# Nanobody variants against a DUF4440 domain-containing protein

The target, a DUF4440 domain-containing protein: MENDSIEDLEETLQQAMLNSDLAVLDALIADDLVWTMHTGFVSNKESDLEAHRSGVFRFTKLEISDRQIHPFSDDCVVVTLKAEIEGMINAQEFSEVYRFTRVWLQRNNRWQIAAGHVSQIVPLDSQS

The starting nanobody, numbered sequentially along its chain: QLQLQESGPGLVKPSETLSLTCTVSGGSVTFIFFLWGWIRQPPGKGLEWIGHIQGGRFTIYNPSLENRVTISVDTSKNQFSLKLSSVTAADTAVYYCARTPVFLLGRGIVLFSYRGQGTLVTVSS

The predicted pose of the binder on its target:
Amino acid sequence: MENDSIEDLEETLQQAMLNSDLAVLDALIADDLVWTMHTGFVSNKESDLEAHRSGVFRFTKLEISDRQIHPFSDDCVVVTLKAEIEGMINAQEFSEVYRFTRVWLQRNNRWQIAAGHVSQIVPLDSQS
Amino acid sequence: QLQLQESGPGLVKPSETLSLTCTVSGGSVTFIFFLWGWIRQPPGKGLEWIGHIQGGRFTIYNPSLENRVTISVDTSKNQFSLKLSSVTAADTAVYYCARTPVFLLGRGIVLFSYRGQGTLVTVSS
């Protein structure tokens, strides 16, 4: 049994993020990852895995909606989704809504996340 | 256990550069999920955000100060620093170094929950 559809891989990724499953995250994330955080910081695989390894934060809720899968080629799929995220950082709760774009590449018969970007969704009626 | 400790001269002459260092223990200044920043409080006024650094290399500054501010990291000492050039009496304030989790940024969150004790810097001849 192979887990090779992008839908299945995205579900596997979601559970690995919730559980801080480093072995699964290491398998799904490309060594050459380019990841842009909602702050504008451009991160990499090593920094992203260290964030999970540290135990400083964890996700307690990842509710995915509006997921769209855009095949660009046999080896490149772009996924966009909305995520309602709750978690803890240093015992403080946070709750935010984000838009994700992820680029999945197939190399050597293996799908991995090679690039991505997250932005924060801010309700317009709560801004001054 | 995280601790932030400001150090540097308490008196700076006008037109010179204000230079402060924050020593961090119990956490890494390069950890990407925290912003390492400087804030100040002039006498009788509210807190003003100066700027921050993320991941040891990505800086964002208050636009009102950005032409005079440099924030940098010394990873070997686990420190981050503030340099504010061409100071005037208006720069007299209590200066705090500070840490903000990136997940608490939301709308309107510019300043944050964990900071050092502060150090008074007076700009005077």

All structures and binding outcomes described here were computed, and none was measured in an experiment.

## 1. Phe33→Met

Phe33→Met, in the nanobody's CDR1, was predicted to impair binding severely. In the starting design, the ring lay against the target's Met37, Ala51 and Phe57. Methionine is also hydrophobic, though slimmer and more flexible, and in this background it apparently could not stand in for the ring. The variant could not be placed reliably on the target, and the starting sequence remained the working design.

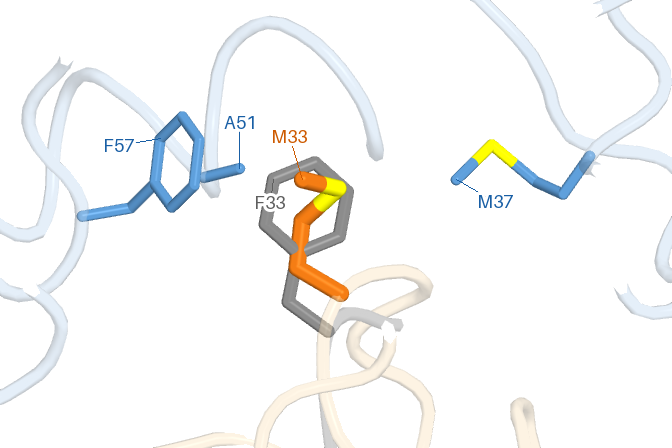
Phe33→Met, with the old side chain in gray, the new one in orange and the target's Met37, Ala51 and Phe57 in blue. Each close-up shows one of several predicted models, with close polar atoms joined by dashes; the description keeps to bonds found in a majority of the models.

## 2. Arg107→His

The CDR3 substitution Arg107→His was far inferior by the score. Arginine had made a hydrogen bond to Ser126, near the target's C terminus. Histidine is shorter and mostly uncharged, so lost reach or charge may have mattered, but the modelled complex was too uncertain to tell. Arg107 stayed.

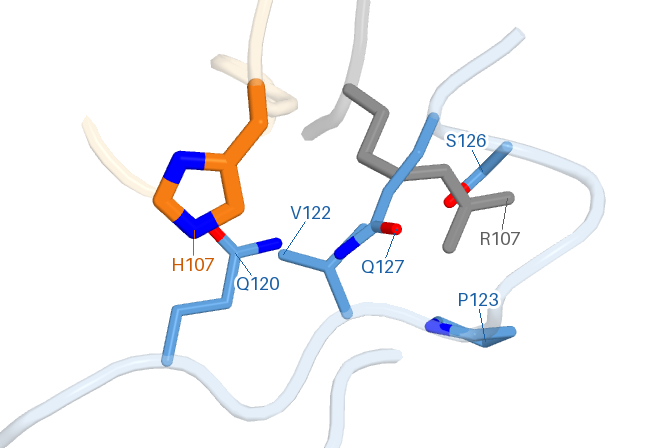
Arg107→His beside the target's Val122, Pro123, Ser126 and Gln127.

## 3. Phe33→Arg

Back in CDR1, Phe33→Arg was predicted to diminish binding greatly. No dependable binding geometry emerged, and the substitution was dropped. The target's Met37, Ala51 and Phe57, which surrounded the phenylalanine, are all nonpolar and would probably offer a charged group little in return for the water it must shed.

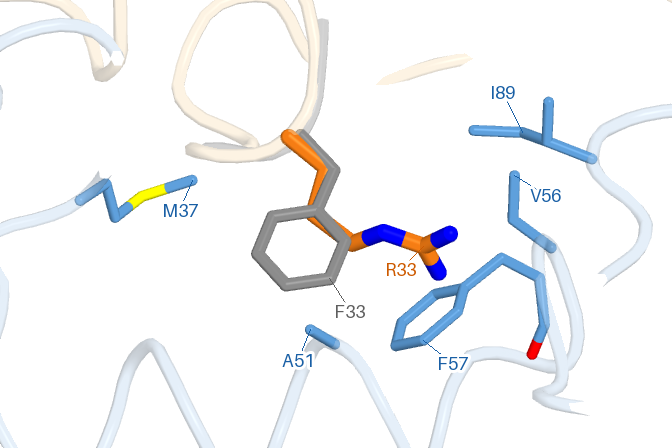
Phe33→Arg, superimposed on the working design's pose, with the target's Met37, Ala51, Phe57 and Ile89.

## 4. Phe31→Gln

With Phe31→Gln, also in CDR1, the variant was far inferior to the working design by the score. Phe31 had covered the target's Ala51, in a helix, and Val56, in the loop that follows. A polar amide is plausibly a poor partner for these aliphatic side chains, although the variant's placement was too doubtful to assign new contacts. Phenylalanine was retained.

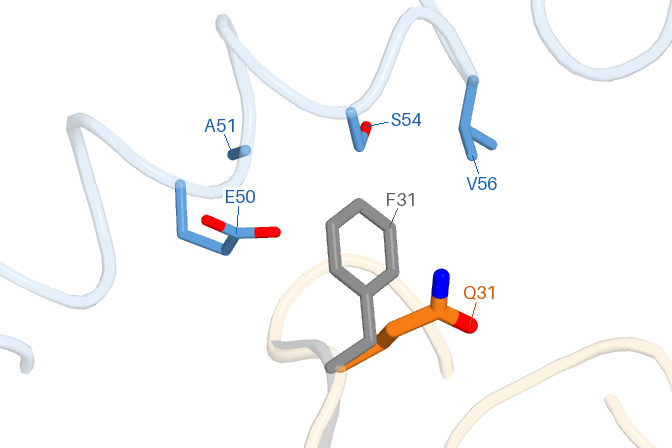
Phe31→Gln, overlaid on the working design's pose, with the target's Glu50, Ala51, Ser54 and Val56.

## 5. Ser113→Asp

Ser113→Asp, in CDR3, left predicted binding essentially unchanged. Serine had no consistent partner, whereas aspartate formed a hydrogen bond to the target's Asn90, and the nanobody's Phe31 picked up a contact with target Glu50. A hydrogen bond at the rim of an interface often just replaces one to water, which may explain the lack of benefit. The substitution was not kept.

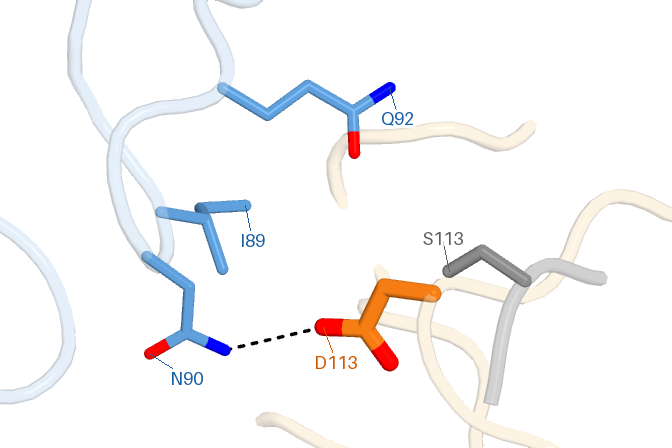
Ser113→Asp near the target's Ile89, Asn90 and Gln92.

## 6. Gly106→Arg

Gly106→Arg, in CDR3, was predicted to improve binding. Glycine had only grazed the target's Glu96 and Gln120, while arginine rested against Gln120 and Val122. The gain probably came from the extra surface covered by a long side chain, since no salt bridge was seen. This variant became the working design.

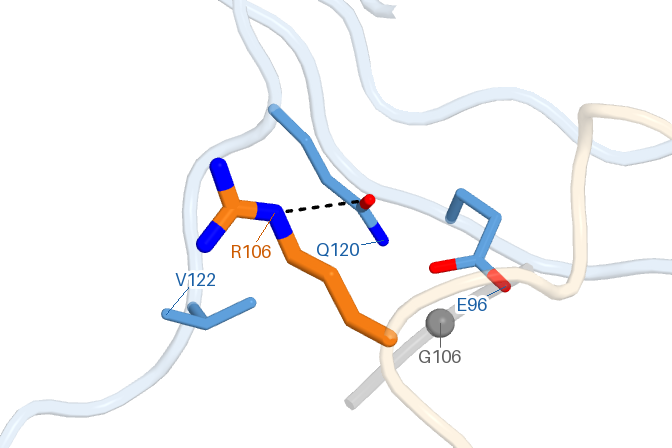
Gly106→Arg with the target's Glu96, Gln120 and Val122.

## 7. Phe31→Arg

On that new background, Phe31→Arg was predicted to impair binding heavily. It removed the CDR1 ring that had met the target's Ala51 and Val56, and no trustworthy arrangement of the complex resulted. Together with the glutamine variant, this suggested that the patch called for a hydrophobic partner. The working design kept Phe31.

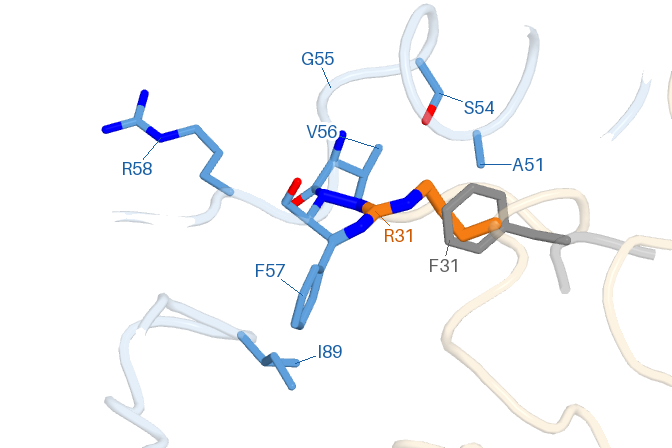
Phe31→Arg with the target's Ala51, Ser54, Val56 and Arg58.

## 8. Leu104→Asn

The variant carrying Leu104→Asn in CDR3 was superior by the score. In the working design, leucine had leaned on the target's Gln92. Asparagine instead hydrogen-bonded to the backbone of target Glu93, lay against Phe94 and used its own backbone to bond with Glu96. These target residues belong to a strand, and a short amide seemed better able than leucine to satisfy its available polar groups. Asn104 was carried forward with Arg106.

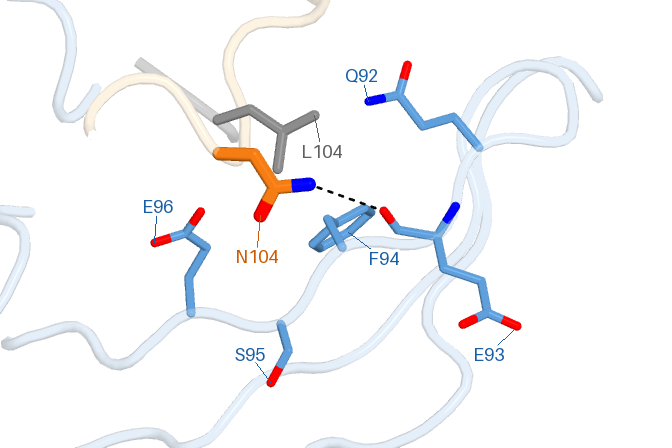
Leu104→Asn along the target's residues Gln92 to Glu96.

## 9. Arg57→Asp

In CDR2, Arg57→Asp made no appreciable difference to predicted binding. Arginine had contacted the target's Phe41 and hydrogen-bonded to the backbone of Val42, while aspartate merely brushed Phe41. Since both the charge reversal and the lost bond were tolerated, arginine's interactions were probably worth little overall. The working design was unchanged.

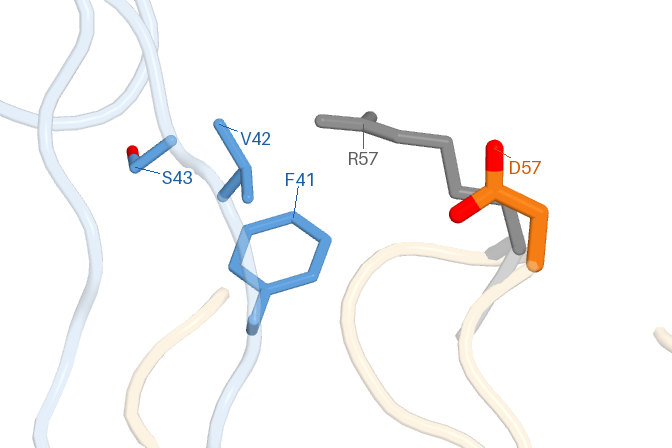
Arg57→Asp beside the target's Phe41, Val42 and Ser43.

## 10. Phe58→Thr

One residue along, Phe58→Thr was predicted to diminish binding sharply. The ring had spanned the target's Gly40 and Phe41, but threonine reached only Phe41. Glycine leaves a strand's backbone open to a flat aromatic face, and a small branched side chain presumably could not cover it. Phe58 was retained.

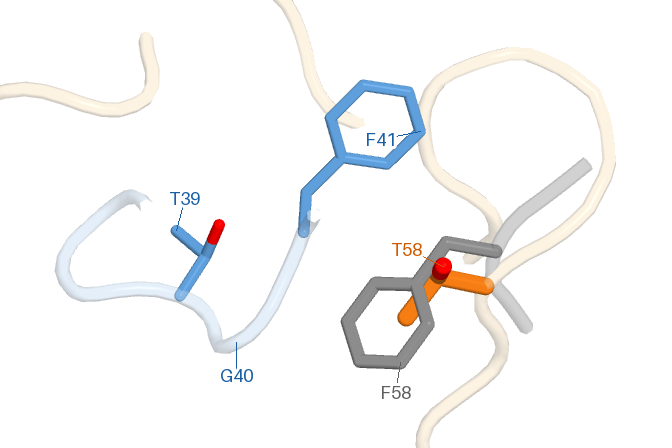
Phe58→Thr with the target's Thr39, Gly40 and Phe41.

## 11. Phe58→Trp

Phe58→Trp was far inferior by the score and was set aside. Tryptophan met the target's Phe41 and Val42 in place of Gly40 and Phe41, and the nanobody's Asn104 lost its bond to the backbone of target Glu93. A smaller and a larger residue had now both given up Gly40, suggesting that the fit over this glycine mattered more than aromatic character alone.

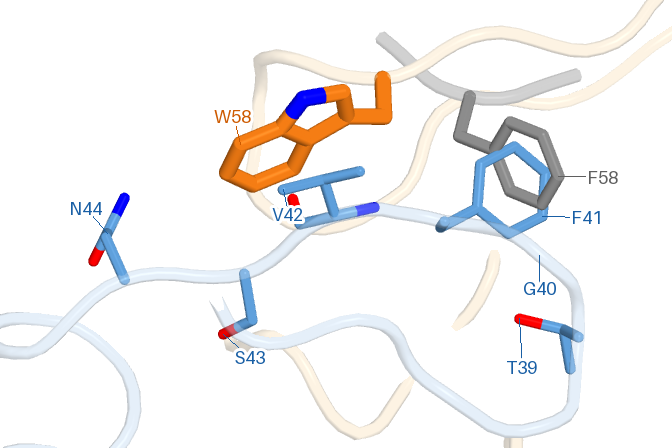
Phe58→Trp along the target's residues Thr39 to Asn44.

## 12. Phe103→His

Phe103→His, in CDR3, was predicted to impair binding greatly. Phenylalanine had nestled among the target's His38, Phe57, Ile89 and Phe94, of which histidine kept only Ile89 and Phe94. Elsewhere, the nanobody's Phe31 parted from target Ser54, its Pro101 from target Ile89, and its Asn104 from the target's Glu93 backbone. The smaller, more polar ring seemed to suit this largely hydrophobic site poorly and to unsettle both loops. It was not adopted.

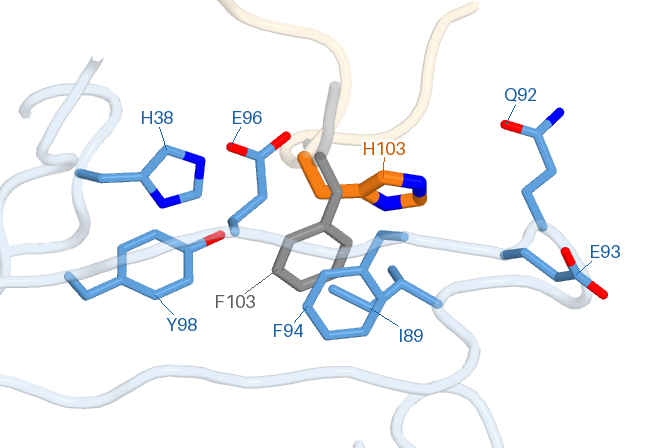
Phe103→His among the target's His38, Ile89, Glu93 and Phe94.

## 13. Arg57→Glu

By the score, Arg57→Glu was about level with the working design and did not replace it. Glutamate preserved the contact with the target's Phe41 but lacked arginine's hydrogen bond to the Val42 backbone. Its extra methylene may have let it reach the ring more easily than aspartate had, with no evident consequence.

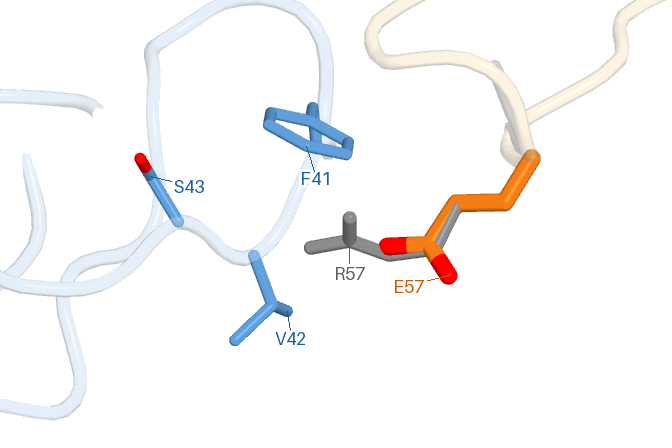
Arg57→Glu near the target's Phe41, Val42 and Ser43.

## 14. Phe103→Arg

The substitution Phe103→Arg was predicted to diminish binding drastically. Arginine stayed against the target's Phe94 and bonded to the Glu93 backbone, but abandoned His38, Phe57 and Ile89. The nanobody's Phe31, Pro101 and Asn104 suffered the same losses as with histidine, although its Leu105 gained a contact with target Thr39. The new interactions apparently could not make up for vacating a hydrophobic site, and Phe103 remained.

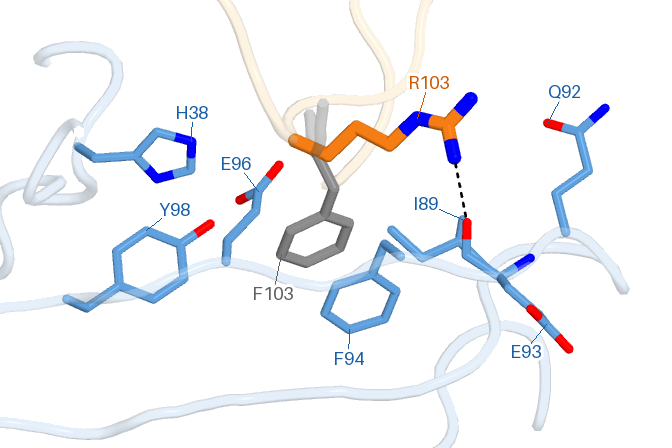
Phe103→Arg with the target's His38, Ile89, Glu93 and Phe94.

## 15. Arg57→Gln

Predicted binding held about steady with Arg57→Gln. Glutamine only skimmed the target's Phe41 and did not reproduce arginine's bond to the Val42 backbone. Positive, negative and neutral side chains had thus fared alike at this CDR2 position, in contrast to the demanding Phe58 next to it. Arginine stayed in the working design.

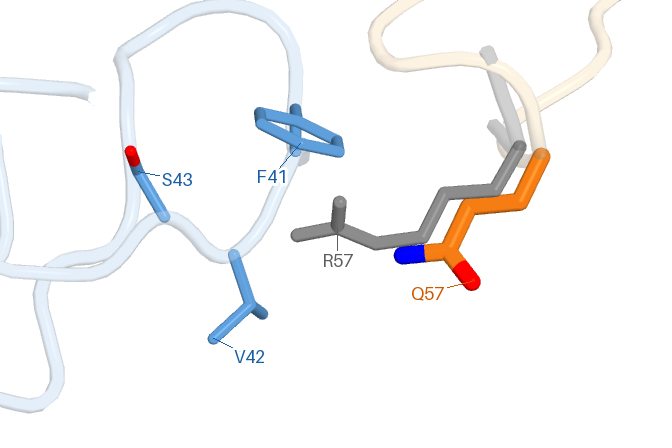
Arg57→Gln alongside the target's Phe41, Val42 and Ser43.

## 16. Ser113→Asp

Ser113→Asp, now combined with Arg106 and Asn104, was again neutral by the score. Where serine had no lasting contact, aspartate this time made only a glancing one with the target's Gln92, without the earlier bond to Asn90. The shifting partners suggested a peripheral position with little influence, and serine was kept.

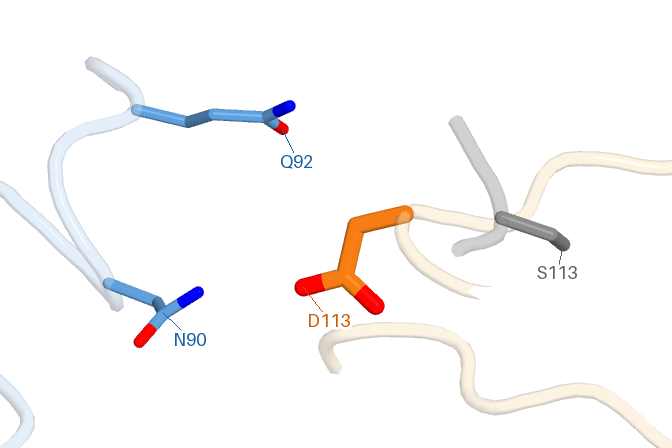
Ser113→Asp with the target's Asn90 and Gln92.

## 17. Phe33→Met

Phe33→Met, this time in the design carrying Arg106 and Asn104, was predicted to boost binding and was adopted. Phenylalanine had touched the target's Met37, Ala51, Phe57 and Ile89, while methionine kept only Ala51 and Phe57. However, the nanobody's Phe31 gained a contact with target Glu50, and its Phe103 with target Glu96.

The same substitution had been far inferior by the score in the starting design. Perhaps the altered CDR3 now held the complex well enough for a flexible side chain to let neighboring rings settle, but the contacts alone did not explain the reversal.

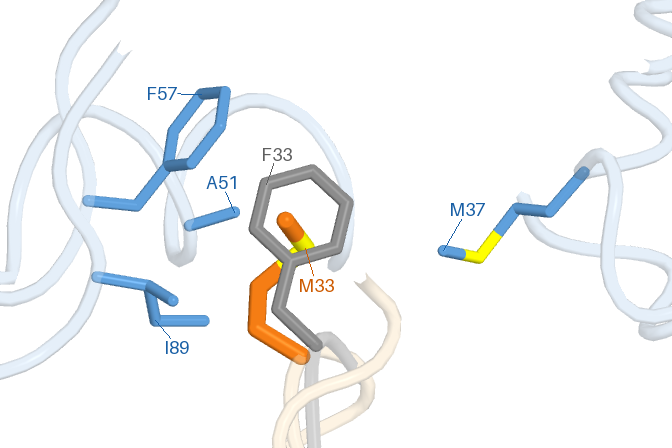
Phe33→Met with the target's Met37, Ala51, Phe57 and Ile89.

## The final design and what the target wants

The best design combined Gly106→Arg, Leu104→Asn and Phe33→Met. It was far superior to the start by the score, and its interface was modelled with confidence.

Its sequence: QLQLQESGPGLVKPSETLSLTCTVSGGSVTFIMFLWGWIRQPPGKGLEWIGHIQGGRFTIYNPSLENRVTISVDTSKNQFSLKLSSVTAADTAVYYCARTPVFNLRRGIVLFSYRGQGTLVTVSS

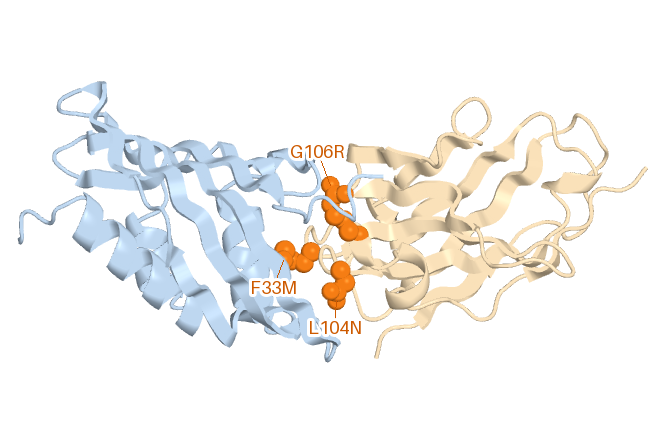
The whole final complex, with the target in pale blue, the nanobody in pale orange and the substituted Met33, Asn104 and Arg106 side chains as orange spheres.

The predictions favored a hydrophobic interface carried by the nanobody's phenylalanines: Phe31 over the target's Ala51 and Val56, Phe58 across its Gly40 and Phe41, and Phe103 among its His38, Phe57, Ile89 and Phe94. The nanobody's Ile32, Phe34, Gln54, Pro101, Val102 and Phe112 also made contacts, but were never varied.

Around that core, the predictions favored a short amide at nanobody position 104 to bond with the target's strand, and a long arginine at 106 reaching target Val122. Nanobody position 33 suited a nonpolar side chain, with methionine preferred only in the design that already had both CDR3 substitutions. Positions 57 and 113 were indifferent to the residues tried.

The changes to avoid, by these predictions, were polar or charged residues at nanobody positions 31 and 103, arginine at 33, and either a smaller or a bulkier residue at 58. Histidine at 107 was also strongly disfavored in the starting design, although Arg107 was not among the final design's contacts.